# An antibody against an archaeal sulfur carrier, change by change

We begin with an antibody Fv that sits across a strand, a lysine-rich loop and a helix of its target, the molybdopterin synthase sulfur carrier subunit from Archaea.

Here is the target: MNIKIRAFGRYKDLMGKSEIKIKLKKGKTIWDVIDLLTEKYPILEKEKRFIIVSRNHTYASLETKLQDGDVITIFPPIVSGG

And here is the starting design: VH: EVQLVESGGGLVQPGGSLRLSCAASEFISSIPHMSWVRQAPGKGLEWVSVIYDDGDTDYADSVKGRFTISRDSSKNTLYLQMNSLRAEDTAVYYCARVTSSGYFDYWGQGTLVTVSS VL: DIQMTQPPSPLFASVGDRVTITCRASQSIYPFLAWYQQKPGKAPKLLIYKASTLESGVPSRFSGSGSETEFTLTISSLQPDDFATYYCQQANEDSDTFGQGTKVEIK

A model of the two together, with the target as the first chain:
Amino acid sequence: MNIKIRAFGRYKDLMGKSEIKIKLKKGKTIWDVIDLLTEKYPILEKEKRFIIVSRNHTYASLETKLQDGDVITIFPPIVSGG
Amino acid sequence: EVQLVESGGGLVQPGGSLRLSCAASEFISSIPHMSWVRQAPGKGLEWVSVIYDDGDTDYADSVKGRFTISRDSSKNTLYLQMNSLRAEDTAVYYCARVTSSGYFDYWGQGTLVTVSS
Amino acid sequence: DIQMTQPPSPLFASVGDRVTITCRASQSIYPFLAWYQQKPGKAPKLLIYKASTLESGVPSRFSGSGSETEFTLTISSLQPDDFATYYCQQANEDSDTFGQGTKVEIK
């Protein structure tokens, strides 16, 4: 599967990039994306439980299965939910 | 706890066919990903095939076109149909449950397949 | 395809030794790596997943570490029950790939 990961707000600064392209095995979920990011960017580990995620412009749970071509966007927690 | 039990191993001649079964001892509320992994005598582990929860399949190059993985979800049973068997297919065959992240968290005891004249 | 390389077998050790087993991937797989233990005549058993997370029921003397392409399984104080073969496995891309295995034998 080919997945795009996008970052909003201060997460862009933490990652040094606004977008990462990754290739993942079929069967993985958004949790696996979060695990990859927190291992690569240890500062995100402290916020792991509070990261807001969208899949293809729709807010999604971390248990959501990935599909080829998915765009996963991560947001810091904010008042507007987003 | 999930328990996996393989069956159907035995002695078969080269070019023959054999069907392996893997039964779960308990009903699973969700359909898991499942794999076959083999180990030739005195050798390492070799992945053979996977069937995903949606029914998609994949195979190692060494078995493509000869082996077919399938599942009967009504019986909680995984199958491996092995055709055109060769001596190098001689191995203990394990079935294993695959997590969503791709790790093999439960394994059966294995069933021996011997391909010999 | 991702190739997994483990050191030559066997690795000789004594009870009480700190044992380190390495595994190298031909390209980045971090953190999608698992370690398995296999004893003669038994099925493999998952020890560590996600490079460093211990599976339930695995003794704390086992640990995993690594980054990018280099991974290590460590047994802090080898016990008699730990003489076995250890396999790494990548879970990053479509085909699952095991290392060749590293057998830990009594010195």

Every structure and every shift in binding we discuss comes from computation, with no measurement to confirm it. Numbering runs sequentially along each chain, without an antibody scheme. Antibody residues are marked heavy or light, and the rest belong to the target.

Look first at the lysines. Heavy Asp54 and Asp56 form salt bridges with Lys26, heavy Asp53 with Lys65, and light Asp96 with Lys25. Heavy Ser100 and light Asn92 hydrogen-bond, backbone to backbone, with the target's Lys28 and Lys25 respectively. Over on the helix, CDR-L1 lies against Asp32, Leu36 and Glu39 of the target, while light Lys50 pairs with Asp35.

Each variant is built on the best design so far, which we call the baseline, and compared with it.

## Around the lysine-rich loop

Our first variant combines heavy p.His33Leu, heavy p.Tyr52Asp and light p.Ala91Tyr, and it scores far below the baseline. Originally, heavy His33 grazes Gly27, heavy Tyr52 rests on Lys26, and the backbone of light Ala91 hydrogen-bonds to Lys28. The variant cannot be placed reliably on the target, so we have no new contacts to read and cannot blame any one change.

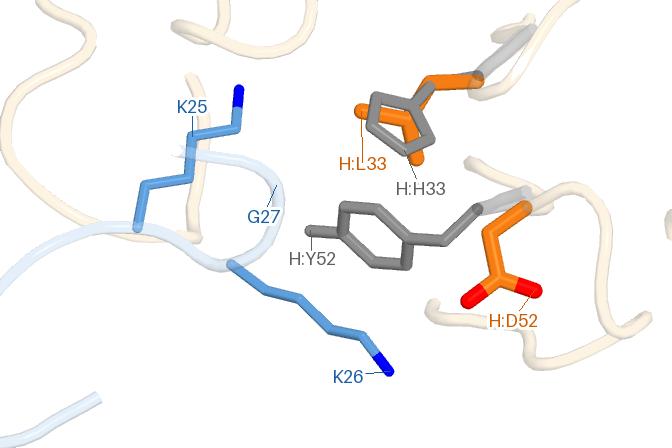
Heavy p.Tyr52Asp and p.His33Leu are laid onto the baseline pose near target Lys25, Lys26 and Gly27, with old side chains gray, new ones orange and the target blue. Only one of the repeated predictions is pictured each time, with dashes for its possible hydrogen bonds; the text follows the consensus of the predictions, so the two can differ.

Now take heavy p.His33Arg alone. Predicted binding is weaker. The histidine, in CDR-H1, only brushes Gly27, and with arginine the docking becomes uncertain. A long, positive side chain plausibly sits poorly beside a loop already full of lysines.

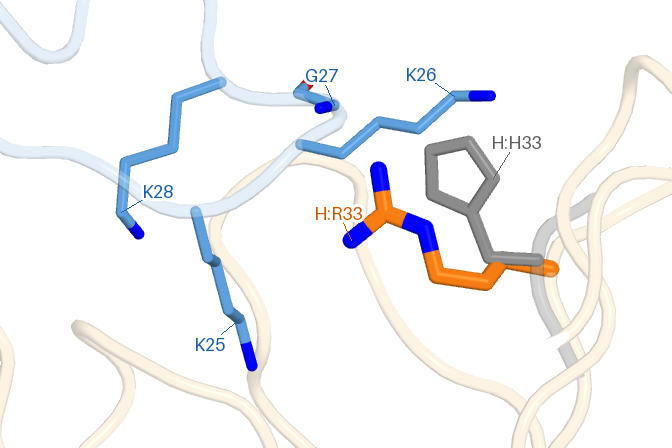
Heavy p.His33Arg appears beside the target loop from Lys25 to Lys28.

## Where loop and helix meet

With light p.Tyr30Trp, p.Phe32Tyr and p.Ala91Val together, the modelled interface deteriorates sharply. In the baseline, light Tyr30 leans on Glu39 and hydrogen-bonds to it, light Phe32 nestles among target Leu24, Lys28, Asp32 and Leu36, and light Ala91 holds Lys28 through its backbone. Extra bulk or a hydroxyl might disturb that fit, but we get no trustworthy pose to check.

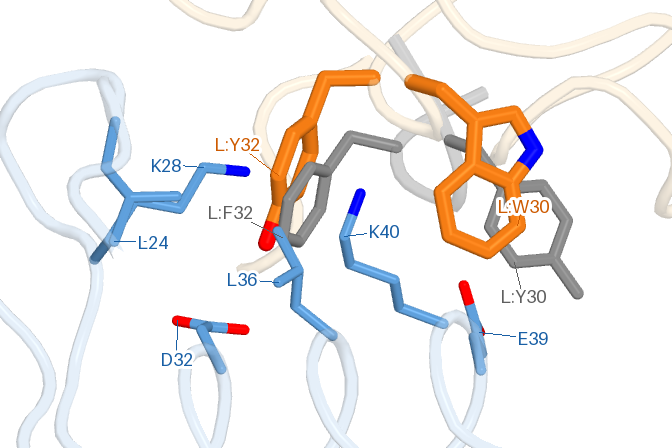
Light p.Phe32Tyr and p.Tyr30Trp are shown with target Leu24, Lys28, Asp32, Leu36 and Glu39.

Pairing heavy p.Ser100Gly with light p.Asp96Glu brings a large predicted loss. The original residues supply a backbone hydrogen bond to Lys28 and a salt bridge to Lys25; where their replacements sit is unresolved. Glycine may loosen CDR-H3, and the longer glutamate may misplace the charge.

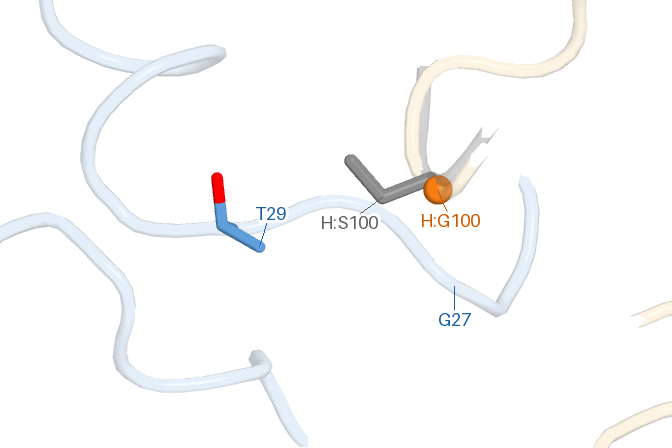
Heavy p.Ser100Gly is shown near target Gly27 and Thr29.

Next is light p.Ala91Tyr by itself, and the modelled interaction gets stronger. This CDR-L3 position keeps its backbone hydrogen bond to Lys28, and nearby light Glu93 now rests against Lys23. The ring adds no clear target contact, so it may work by shaping its own loop. Notice that our first variant also contains this change: a losing combination can hide a useful member. This variant becomes the baseline.

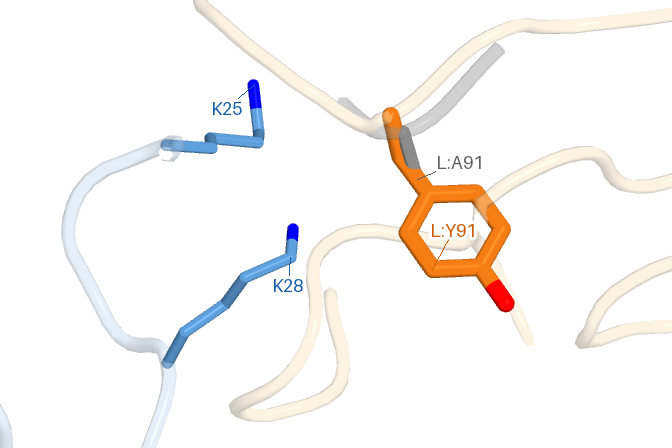
Light p.Ala91Tyr is drawn with target Lys25 and Lys28.

## CDR-L1 and the helix

Light p.Pro31Phe scores below the new baseline. Proline touches Leu36 and Glu39, and phenylalanine reaches Asp35 as well. However, neighbouring light Tyr30 loses both its packing and its hydrogen bond with Glu39. In this setting, the added surface apparently does not repay the disturbance.

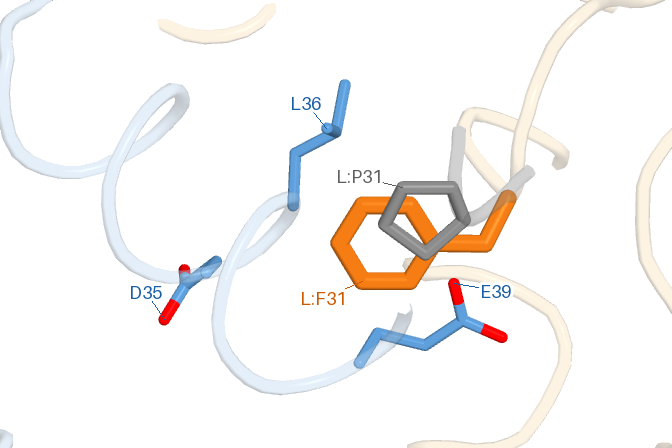
Light p.Pro31Phe faces target Asp35, Leu36 and Glu39.

One position along, light p.Phe32Trp makes the modelled interaction weaker. Tryptophan still meets Leu24, Lys28 and Asp32, but it gives up Leu36, as does light Pro31. We can infer that the larger ring, with these neighbours, eases CDR-L1 away from a useful hydrophobic patch.

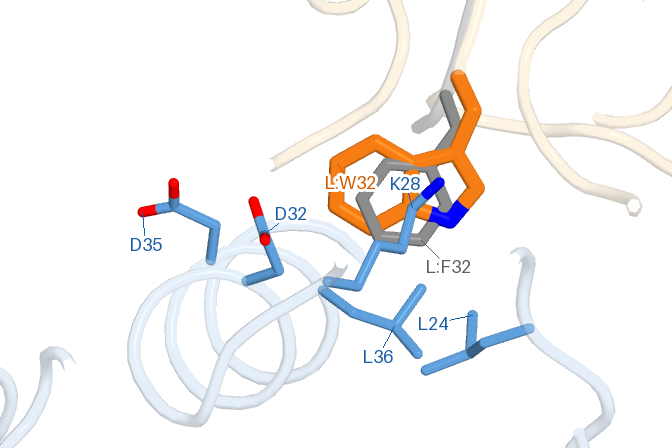
Light p.Phe32Trp is seen among target Leu24, Lys28, Asp32, Asp35 and Leu36.

## The heavy loops and their neighbours

When heavy p.Ser101Asp comes with light p.Phe32Tyr, predicted binding is much weaker. Heavy Ser101 normally hydrogen-bonds to Asp32 and, through its backbone, to Lys28, while light Phe32 lies against both. No dependable pose emerges for the variant. Aspartate would put like charges together, and tyrosine would bring a hydroxyl toward the leucines, so either could contribute.

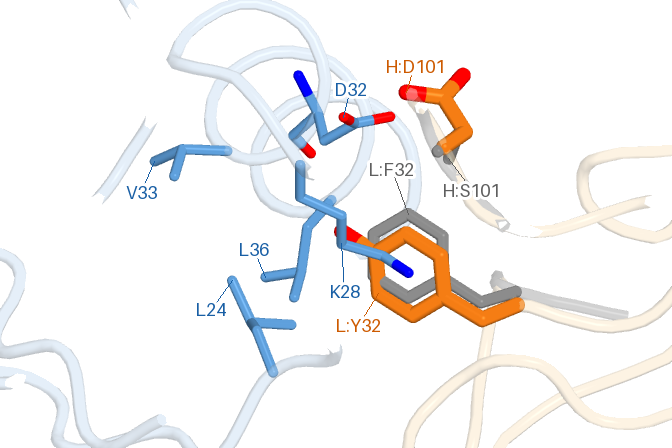
Light p.Phe32Tyr and heavy p.Ser101Asp are laid onto the baseline pose beside target Leu24, Lys28, Asp32 and Leu36.

The variant with heavy p.Tyr52Met and p.Gly102Asn scores far below the baseline. It replaces the ring lying on Lys26 and adds a side chain where glycine just skims Lys25. Perhaps CDR-H3 needs glycine's small size or backbone freedom, but the variant's placement is too uncertain to tell.

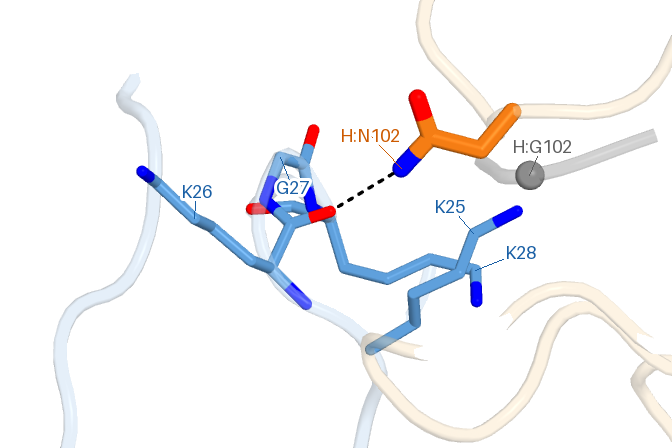
Heavy p.Gly102Asn is shown along target Lys25 to Lys28.

## CDR-L1 and CDR-L3

Now we combine light p.Pro31Phe, p.Phe32Trp and p.Ser95Pro, and the modelled interface improves. Light Phe31 adds Asp35 to the contacts proline makes, while light Trp32 keeps Lys28 and Asp32 but lets go of the leucines. Light Tyr30 moves from Glu39 to Leu36, and light Lys50 is no longer close to the like charge of target Lys48.

Remember that each aromatic change loses on its own. Light position 95 has no steady target contact as serine or proline. The proline may stiffen CDR-L3, or the two rings may accommodate each other; this variant cannot separate those ideas. All three changes enter the baseline.

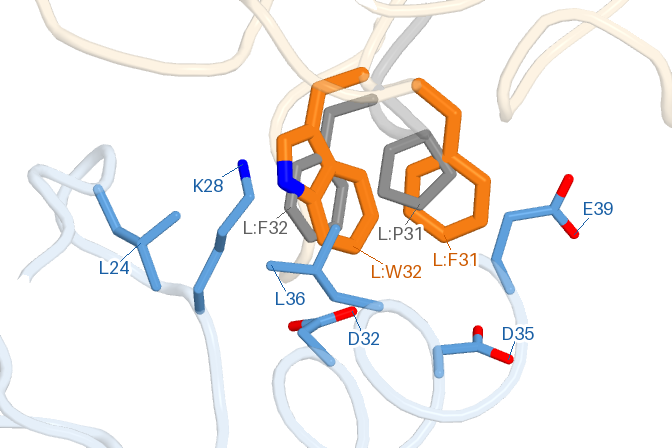
Light p.Phe32Trp and p.Pro31Phe appear with target Lys28, Asp32, Asp35, Leu36 and Glu39.

Light p.Tyr91Phe with light p.Asp96Glu gives a predicted loss. The backbone bond from light position 91 to Lys28 survives, but light Glu96 merely rests against Lys25, where aspartate makes a salt bridge. New contacts do appear: heavy Tyr52 hydrogen-bonds to Lys25, light Trp32 reaches Leu36, and light Lys50 pairs with Asp32. The missing salt bridge or the missing hydroxyl may outweigh them.

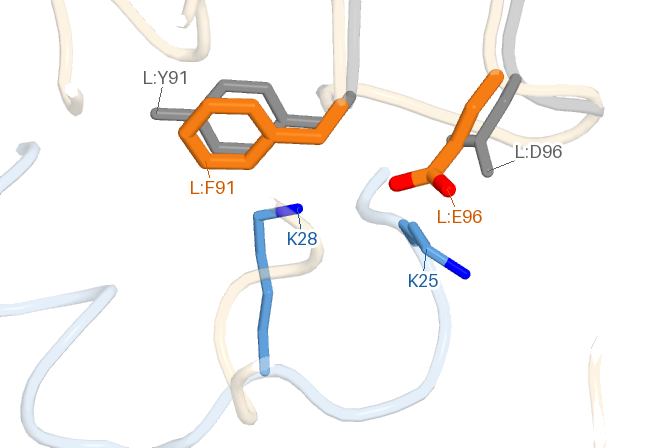
Light p.Tyr91Phe and p.Asp96Glu are drawn beside target Lys25 and Lys28.

## The strand and the surface beside it

For heavy p.Tyr52Leu with light p.Glu93Val, predicted binding is stronger. Leucine hardly reaches Lys26, on which the tyrosine rests, and valine takes over glutamate's packing against Lys23. Elsewhere, heavy Ser101 gains a hydrogen bond to Lys28, light Trp32 meets Leu36, and light Asp94 settles against Lys25. Valine may suit the hydrocarbon stem of lysine, and the whole interface may seat more closely, although neither change is tested alone. We carry both forward.

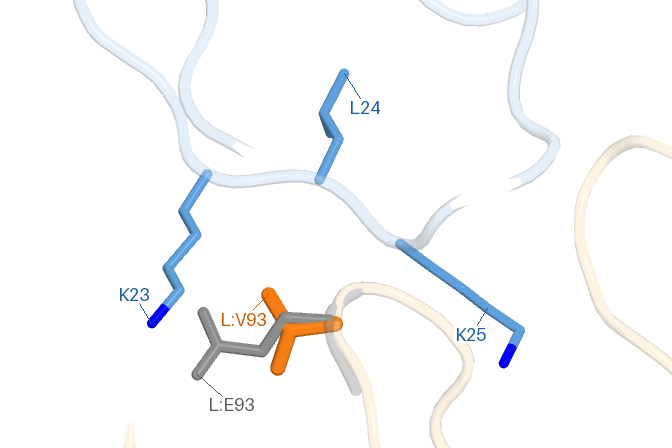
Light p.Glu93Val is shown with target Lys23, Leu24 and Lys25.

On this baseline, light p.Trp32Tyr produces a large predicted loss. Tryptophan by now spans target Ile22, Leu24, Lys28, Asp32 and Leu36. Tyrosine lies against only Leu24 and Lys28, with a hydrogen bond to the backbone of Asp32. Heavy Ser101 also loses its added bond to Lys28, and light Tyr30 loses a contact with Ile22. A new polar bond seems a poor exchange for broad packing between strand and helix.

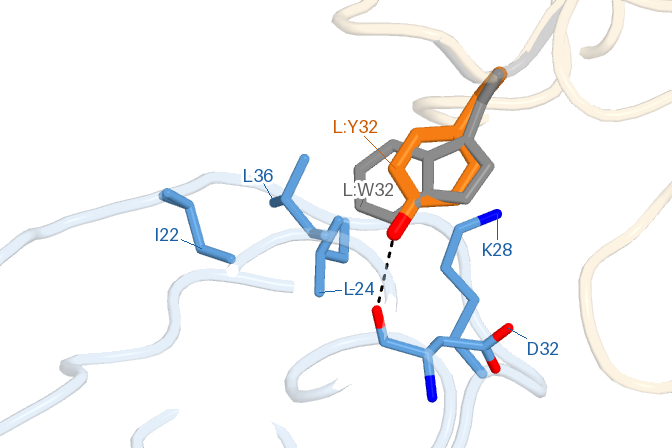
Light p.Trp32Tyr sits among target Ile22, Leu24, Lys28, Asp32 and Leu36.

Taken together, heavy p.Ser100Gln, light p.Asn92Trp and light p.Asp94Glu make the modelled interaction far weaker. The first two keep their backbone bonds, the new tryptophan reaches Leu24 and Leu36, and the backbone of heavy Gly102 gains a bond to Lys25. Light Glu94 touches Lys25 and Lys26 and still bonds to the latter's backbone, but it lacks aspartate's salt bridge to Lys25. Gone too are the added bond from heavy Ser101 to Lys28 and the contact of light Tyr30 with Ile22. These losses may matter more than the new packing, though we cannot assign them to one change.

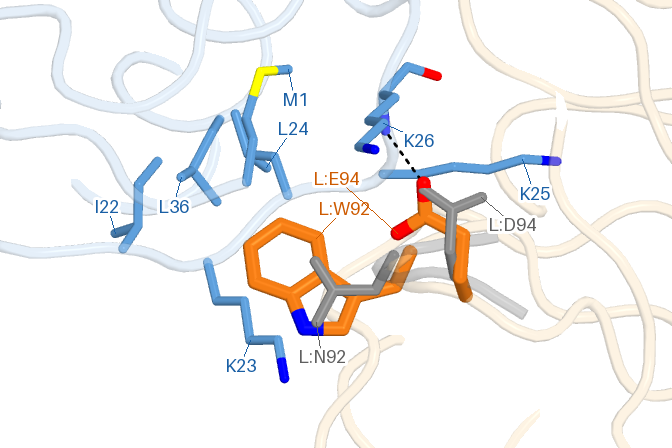
Light p.Asn92Trp and p.Asp94Glu are seen with target Ile22 to Lys26 and Leu36.

With light p.Tyr30Glu and p.Tyr91Phe, the modelled interface deteriorates. Light Tyr30 covers Ile22 and Leu36; glutamate keeps only Leu36 and forms a salt bridge with Lys40. Light Phe91 retains the backbone bond to Lys28 and light Lys50 pairs with Asp32, but heavy Ser101 loses its added bond to Lys28. Exposed charge pairs may be worth less here than hydrophobic cover, and the lost hydroxyl at light position 91 may also count.

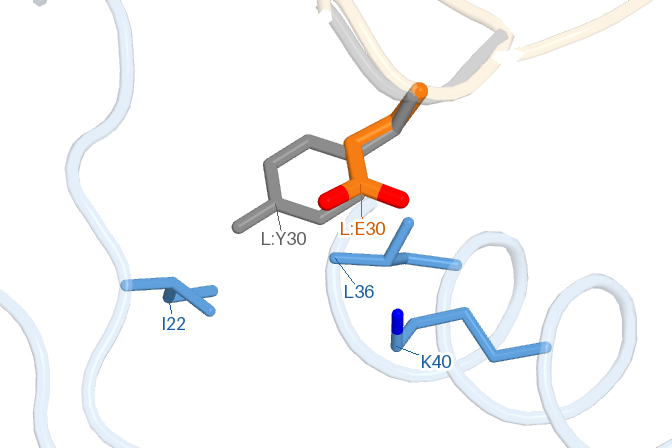
Light p.Tyr30Glu is drawn with target Ile22, Leu36 and Lys40.

## The interface as a whole

The best design carries heavy p.Tyr52Leu together with light p.Pro31Phe, p.Phe32Trp, p.Ala91Tyr, p.Glu93Val and p.Ser95Pro. It scores far above the start, and its interface is predicted with confidence.

Its sequence is: VH: EVQLVESGGGLVQPGGSLRLSCAASEFISSIPHMSWVRQAPGKGLEWVSVILDDGDTDYADSVKGRFTISRDSSKNTLYLQMNSLRAEDTAVYYCARVTSSGYFDYWGQGTLVTVSS VL: DIQMTQPPSPLFASVGDRVTITCRASQSIYFWLAWYQQKPGKAPKLLIYKASTLESGVPSRFSGSGSETEFTLTISSLQPDDFATYYCQQYNVDPDTFGQGTKVEIK

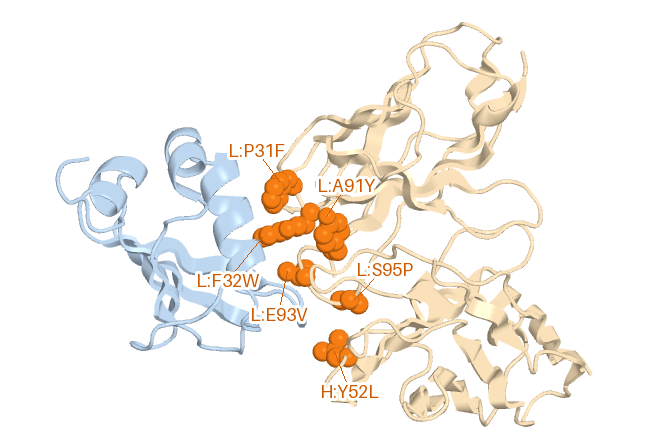
The whole final complex shows the target in pale blue and the antibody in pale orange, with side chains that differ from the start as orange spheres.

So what does this target want from a binder? The predictions favor aromatic cover over the strand and helix. Light Tyr30 and Trp32 share the target's Ile22 and Leu36, and light Phe31 lies along the helix. The larger rings at light positions 31 and 32 help as a set with light Pro95, although each loses when introduced alone. In CDR-L3, tyrosine is favored at light position 91, and light Val93 in company with heavy Leu52.

The predictions also favor acidic side chains facing the lysines: light Asp94 and Asp96 at Lys25, heavy Asp56 at Lys26, heavy Asp53 at Lys65, and light Glu68, in the framework, at Lys40. Light Lys50 answers the target's Asp35. Hydrogen bonds complete the arrangement, from the backbones of heavy Ser100, light Tyr91 and light Asn92, and from the small, polar heavy Ser101.

The clearest things to avoid are tyrosine at light position 32, which comes with a large predicted loss wherever it appears, and arginine at heavy position 33. More tentatively, since the evidence comes from combined changes, the predictions favor leaving heavy Ser100, Ser101 and Gly102 alone, and keeping the short aspartates around Lys25 over longer glutamates.